# Reading a minibinder interface on a HIT family protein

A leucine on one strand of the target meets both a strand and a helix of the starting design, a 70-residue minibinder. The target is a HIT family protein from Bacteria candidate phyla. All structures and binding outcomes here are computed, and none comes from an experiment.

Target sequence: MLRRMNYDDFLKEQSASPCFFCGFPSEPFVDENEHCYVVLARAPYTADHLLVVPKDHVIFLNELSPAQLDAAMALITKWTAKLHETYPGLTLLLRDGLTGGELGKSVNHLHFHLIPKVAVTAIGNRDDREYFDNETFSLKTEEFKEKFKVEN

Starting binder: MDARAGRIRFYDENGNVRIVDLGGDVRITAEVIDGPAIIITIEKYPGSKVSTEALREALREIFRNAIPRR

Predicted structure:
């Protein structure tokens, strides 16, 4: 079995570590604006599954300033338009709350899932999604940027 | 396919359906699943132009209305 961990073990690691999303920009990413950035999901539901993430460590939707919300929506709509060049439909998913329990949220840092699939049957369910290691994640990020002609 | 229908439908924390009309650019449906999860499906109608500004304002409206501060 390649690098795989169940969802419960993943949550335990996250709670014992510094916030993963606060490490921007030290990890590969796809796009950014003043308040938010775009990155591939490390545990994707589908190919080309993006996350739109506030740069500030916020957990709940109501912690976003109007400017932060506008910045997130700007990236979401930009990447919705670009993904629609390849995919007929998308799912935008937000789990607004803390990790663990029945919410299914992996990290205590607000993030919007942009999933280029209309019917995402595993939403809200725990499953054994494959997680990218750092090398694979970097490769997938570069492949995505080439596929969608992202400027450096 | 209804090329003029651009509506966003979602269920708020009380189970009420909200619909936001986009004027026909895309089909957007939204639903709340398992409490605080918000799911929005965005489908581009054939032959429509995706107006990023209209979509951005519609999504802002959805997420602003989904905030349950009292």
């Amino acid at each position: 079995m390649l690098r795989r961990m169940n969802y419960d073990d993943f949550l335990k690691e996250q709670s014992a570590s510094p916030c993963f999303f606060c490490g921007f920009p030290s990890e590969p990413f796809v796009d950014e604006n003043e308040h938010c950035y775009v990155v591939l999901a490390r545990a994707p539901y589908t190919a080309d599954h993006l996350l739109v993430v506030p740069k500030d460590h916020v957990i709940f939707l109501n912690e976003l300033s109007p400017a932060q919300l506008d910045a997130a929506m700007a990236l979401i709509t930009k990447w919705t338009a670009k993904l629609h060049e390849t995919y007929p439909g998308l799912t935008l998913l937000l789990r607004d709350g803390l990790t663990g329990g029945e919410l299914g949220k992996s990290v205590n840092h607000l993030h919007f899932h942009l999933i280029p699939k209309v019917a995402v049957t595993a939403i809200g369910n725990r499953d054994d999604r494959e997680y990218f290691d750092n090398e694979t994640f970097s490769l997938k990020t570069e492949e995505f940027k080439e596929k969608f002609k992202v400027e450096n | 396919m209804d090329a003029r229908a651009g509506r966003i439908r979602f269920y708020d924390e009380n189970g009420n359906v909200r619909i936001v009309d986009l004027g026909g650019d895309v089909r957007i449906t939204a639903e709340v699943i398992d409490g605080p999860a918000i799911i929005i499906t965005i489908e581009k109608y054939p032959g429509s132009k995706v107006s990023t500004e209209a979509l951005r304002e519609a999504l802002r409206e959805i997420f602003r209305n989904a905030i349950p501060r009292r």

That leucine is the target's Leu92. The binder's fourth strand pairs with the strand carrying it, while the binder's helix lies against the target's Met73, Thr77 and Thr80. Every mutation is made in the binder's current lead, initially the starting design.

## 1. p.Arg56Ser

Arg56, in the binder's helix, rests against the target's Met73 and Thr77. How does p.Arg56Ser look for binding?

Unremarkable, with predicted binding about unchanged, so the lead stands. Serine touches only Thr77, suggesting that the Met73 contact adds little in this design.

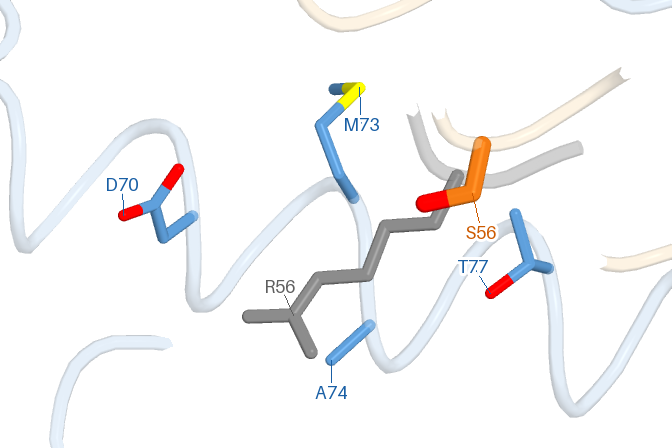
p.Arg56Ser near target Asp70, Met73, Ala74 and Thr77, with the old side chain gray, the new one orange and target residues blue. These views use one predicted model apiece and draw its polar contacts as dashes; a bond that most other predictions lack is treated as absent in the text.

## 2. p.Ile42Arg

The binder's strand residue Ile42 touches target Thr80 and shares a backbone hydrogen bond with Leu90. If you tried p.Ile42Arg, what would you anticipate?

A predicted decline, so isoleucine stays. The mutant cannot be placed reliably, but a long, charged side chain probably suits this snug position badly.

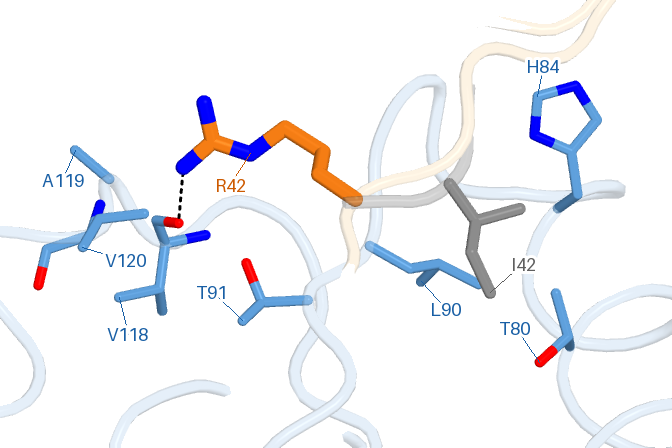
p.Ile42Arg with target Thr80, His84, Leu90 and Val118.

## 3. p.Glu43Phe

Glu43, next along the binder's strand, leans on target Val118. Does p.Glu43Phe bind less well than the current lead?

No, about as well in the prediction, and it is not adopted. Its position on the target is uncertain, so there is no evidence that the ring finds a useful contact.

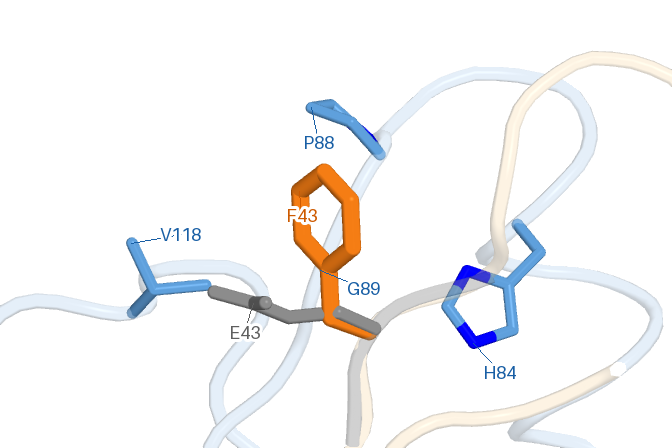
p.Glu43Phe with target His84, Pro88, Gly89 and Val118.

## 4. p.Leu59Arg

Leu59 reaches from the binder's helix to target Leu92. How does p.Leu59Arg fare against the current lead?

It fares worse in the prediction and is dropped. No dependable arrangement emerges, and the likely cost is forcing a charge against a hydrophobic residue.

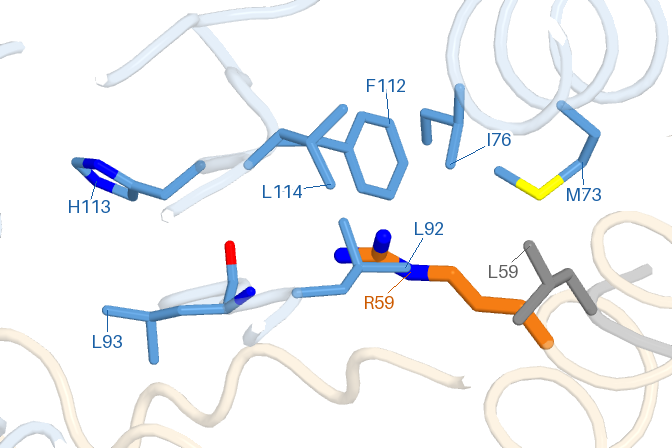
p.Leu59Arg laid onto the earlier pose, with target Met73, Ile76, Leu92 and Phe112.

## 5. p.Arg69Leu

Arg69, at the end of the binder's helix, has no lasting contact with the target. How does p.Arg69Leu look?

Predicted binding barely changes, and arginine stays. The mutant's placement is doubtful, though a neutral result fits a position outside the interface.

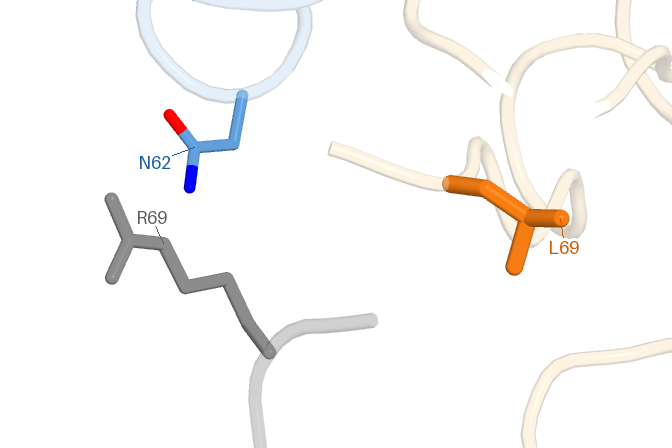
p.Arg69Leu laid onto the earlier pose, with target Asn62.

## 6. p.Ile38Thr

The binder's Ile38 pairs backbone to backbone with target Leu94. What would you expect from p.Ile38Thr?

A decline in predicted binding, with no trustworthy model of the complex, so isoleucine stays. Threonine could make the same backbone bond, so that contact does not explain the loss. Its smaller, more polar side chain may suit the neighboring leucine poorly.

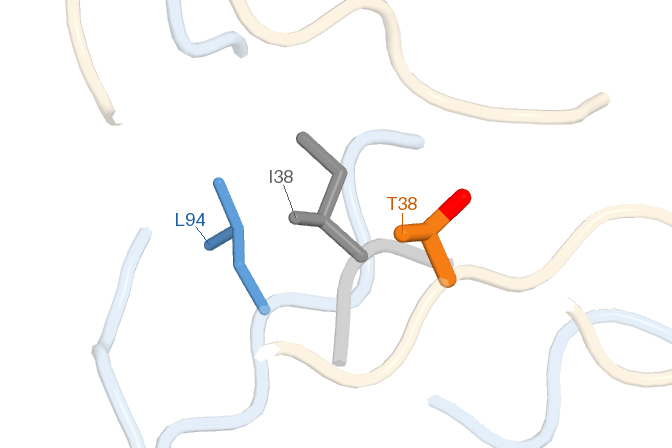
p.Ile38Thr laid onto the earlier pose, with target Leu94.

## 7. p.Val50Thr

Val50, in a binder loop, makes no consistent contact with the target. Does p.Val50Thr bind less well than the current lead?

No, it is predicted to bind better and becomes the current lead. Thr50 sits against target Ala81 and hydrogen-bonds to His84, which also gains a bond to the backbone of binder Ile42. Threonine resembles valine in shape, so its hydroxyl probably makes the difference.

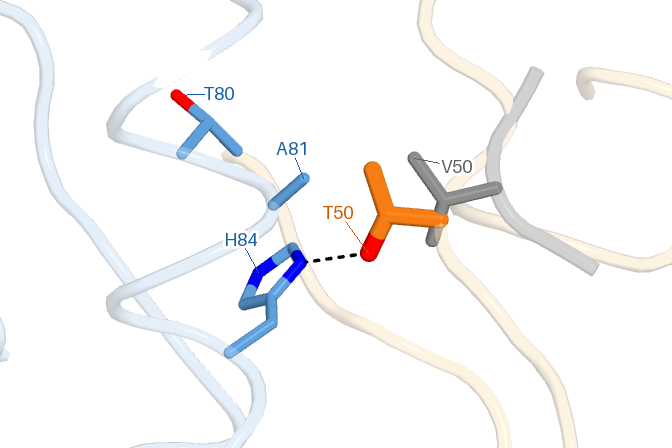
p.Val50Thr with target Thr80, Ala81 and His84.

## 8. p.Thr52Asn

Thr52, early in the binder's helix, touches target Thr77. How does p.Thr52Asn fare?

Worse, by prediction, and it is set aside. Its contacts are unresolved, but asparagine lacks threonine's branching and methyl group, which may provide a close fit.

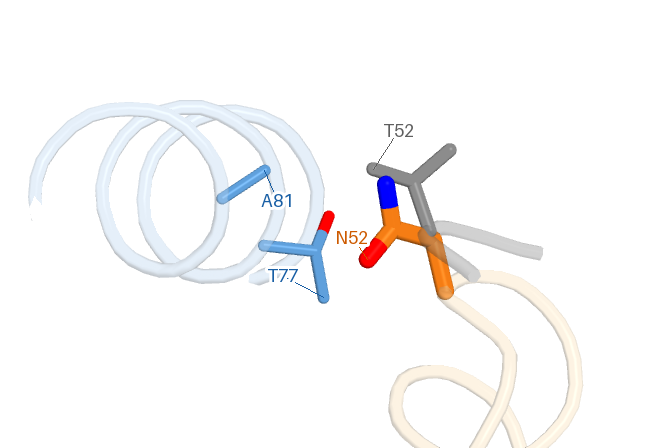
p.Thr52Asn with target Thr77 and Ala81.

## 9. p.Arg56Met

In the current lead, binder Arg56 forms a salt bridge with target Asp70 and lies along Met73, Ala74 and Thr77. How does p.Arg56Met look?

Very poor: predicted binding deteriorates sharply, and arginine stays. The mutant has no reliable placement, and methionine cannot form the salt bridge. Serine could not either, but it was tolerated in a design modelled without that bridge, so the charge's value may depend on context.

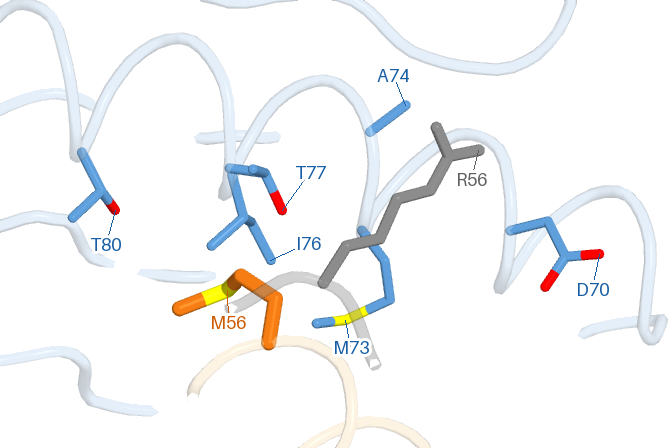
p.Arg56Met with target Asp70, Met73, Ala74 and Thr77.

## 10. p.Leu59Arg

Binder Leu59 still touches target Leu92. If you tried p.Leu59Arg with Thr50 now present, what would you anticipate?

A steep predicted decline, so leucine stays. Again the complex is poorly defined, and the added hydrogen bonds to His84 apparently cannot offset a charge in this hydrophobic spot.

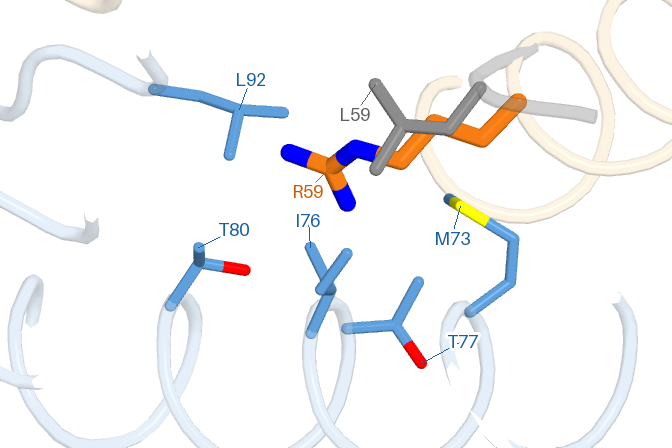
p.Leu59Arg with target Met73, Ile76, Thr77 and Leu92.

## 11. p.Leu59Ile

The mutation p.Leu59Ile puts an isomer of leucine opposite target Leu92. Does this mutant bind less well than the current lead?

Yes, far less well in the prediction, and it is dropped. With no firm structure, the reason is tentative: isoleucine branches next to the backbone, which changes its shape and suits a helix less well.

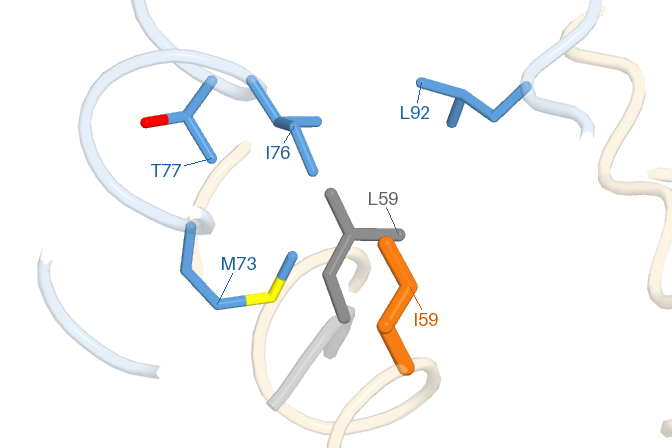
p.Leu59Ile with target Met73, Ile76, Thr77 and Leu92.

## 12. p.Leu59Val

With p.Leu59Val, a shorter hydrophobic side chain replaces the one touching target Leu92. How does it compare with the current lead?

It is predicted to fare far worse, without a convincing fit, and leucine remains. Taken together, arginine, isoleucine and valine suggest that this position needs leucine's shape as well as its hydrophobicity.

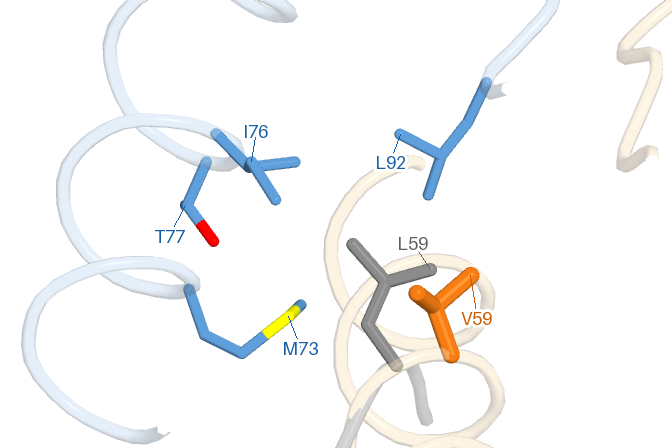
p.Leu59Val with target Met73, Ile76, Thr77 and Leu92.

## 13. p.Ile42Lys

Binder Ile42 touches target Thr80, and its backbone now bonds to both His84 and Leu90. How does p.Ile42Lys look?

Very poor, with a large predicted loss, so isoleucine stays. The mutant's placement is uncertain. As with arginine, a long, positive side chain probably fits badly where the strands pair.

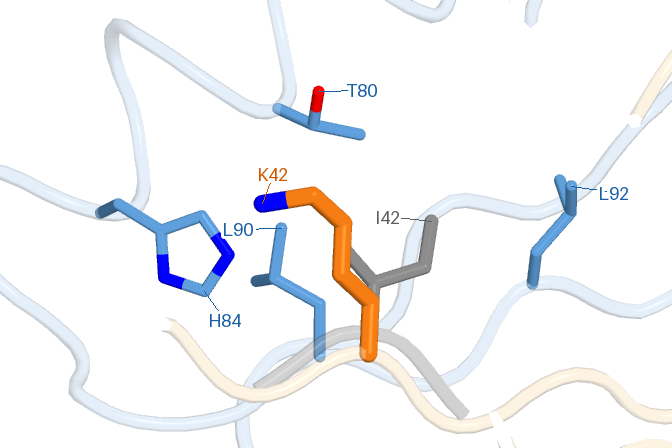
p.Ile42Lys with target Thr80, His84, Leu90 and Leu92.

## 14. p.Pro68Ser

Pro68, late in the binder's helix, touches target Asn62. What outcome would you anticipate for p.Pro68Ser?

A predicted improvement, making this the current lead. Serine has no steady contact itself, but the binder's Arg70 now rests on target Leu61 and forms a salt bridge with Asp96. Removing the rigid proline may let the tail reach them.

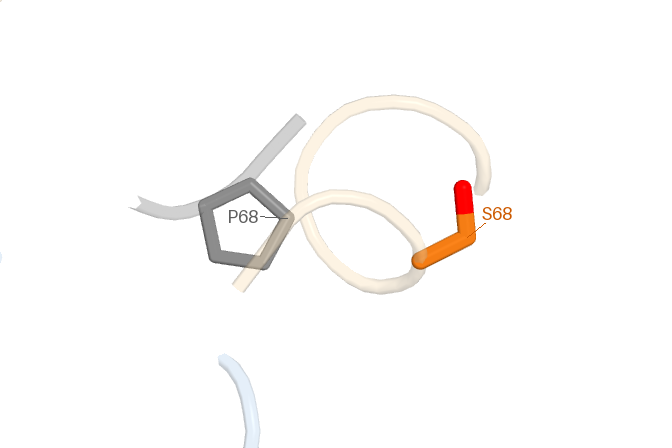
p.Pro68Ser, with the old binder laid onto the new pose and no target residue close enough to draw.

## 15. p.Thr50Met

Binder Thr50 touches target Ala81 and hydrogen-bonds to His84. Does p.Thr50Met bind less well than the current lead?

Yes, the prediction is weaker, and threonine stays. Methionine spreads across Thr80, Ala81 and His84, and binder Ile42 also settles against His84, but position 50 loses its hydrogen bond. As with valine, nonpolar bulk seems no substitute for the hydroxyl.

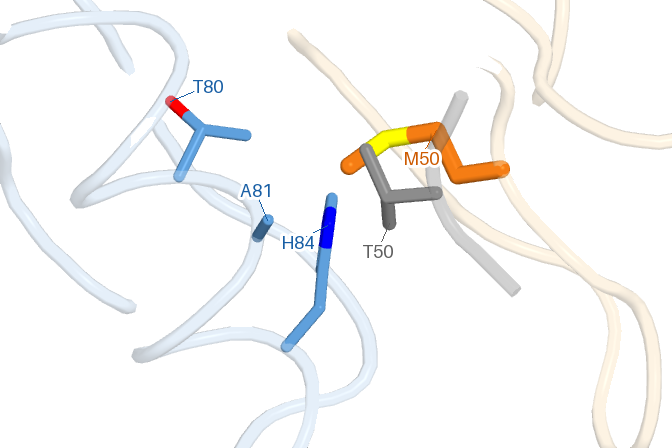
p.Thr50Met with target Thr80, Ala81 and His84.

## 16. p.Ile67Leu

Ile67, in the binder's helix, contacts target Leu61 and Asn62. How does p.Ile67Leu fare?

Worse in the prediction, so isoleucine is retained. Leucine keeps both partners, but binder Arg70 loses touch with Leu61. The altered branching may disturb the nearby tail.

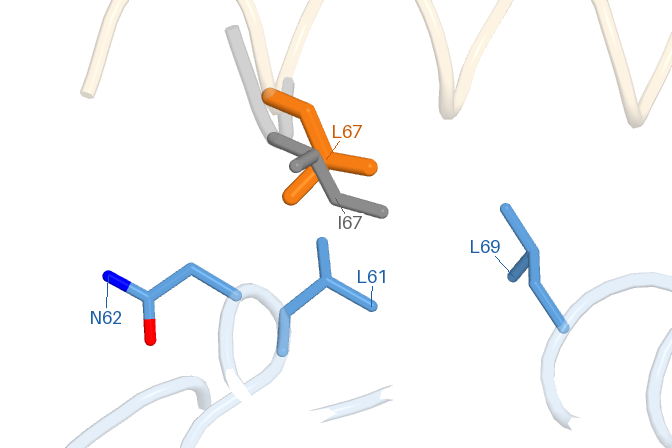
p.Ile67Leu with target Leu61, Asn62 and Leu69.

## 17. p.Ala37Leu

Ala37, on the binder's strand, only grazes target Leu93 and Leu94. How does p.Ala37Leu look?

Promising: predicted binding improves, and this becomes the current lead. Leu37 settles against Leu93, probably covering hydrophobic surface that alanine is too short to reach.

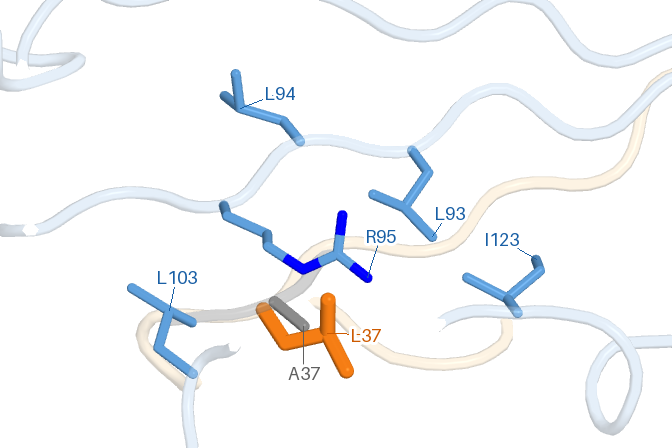
p.Ala37Leu with target Leu93, Leu94, Arg95 and Leu103.

## What this target wants from a binder

The best design overall is p.Ala37Leu/p.Val50Thr/p.Pro68Ser. It is predicted to bind far better than the start, with a confidently modelled interface.

Final binder: MDARAGRIRFYDENGNVRIVDLGGDVRITAEVIDGPLIIITIEKYPGSKTSTEALREALREIFRNAISRR

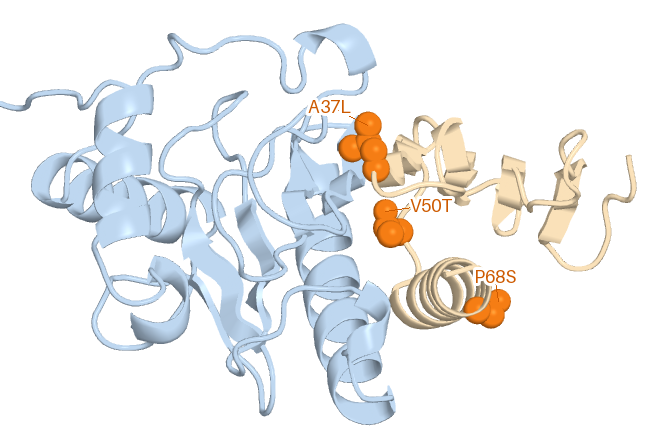
The whole final complex, target pale blue and binder pale orange, with side chains that differ from the start as orange spheres.

The predictions favor a binder strand paired along the target's Pro88 to Asp96 and carrying hydrophobic side chains: Leu37 against target Leu93, Ile38 against Leu94, and Ile42 against Thr80 and Leu92. Binder Ile39, Ile40 and Phe63 add nonpolar contacts, though none is tested by mutation. In the helix, Leu59 is preferred opposite target Leu92, Thr52 against Thr77, and Ile67 against Leu61 and Asn62.

Around this core, the models favor well-placed polar groups: a hydroxyl at binder position 50 for target His84, and arginine at 56 and 60 near the target's Asp70. Serine in place of proline at 68 seems to help the binder's Arg70 reach target Asp96.

The predictions argue against positive charge at binder positions 42 and 59, isoleucine or valine at 59, threonine at 38, asparagine at 52, methionine at 50 or 56, and leucine at 67. Even a swap between isomers can cost predicted binding here.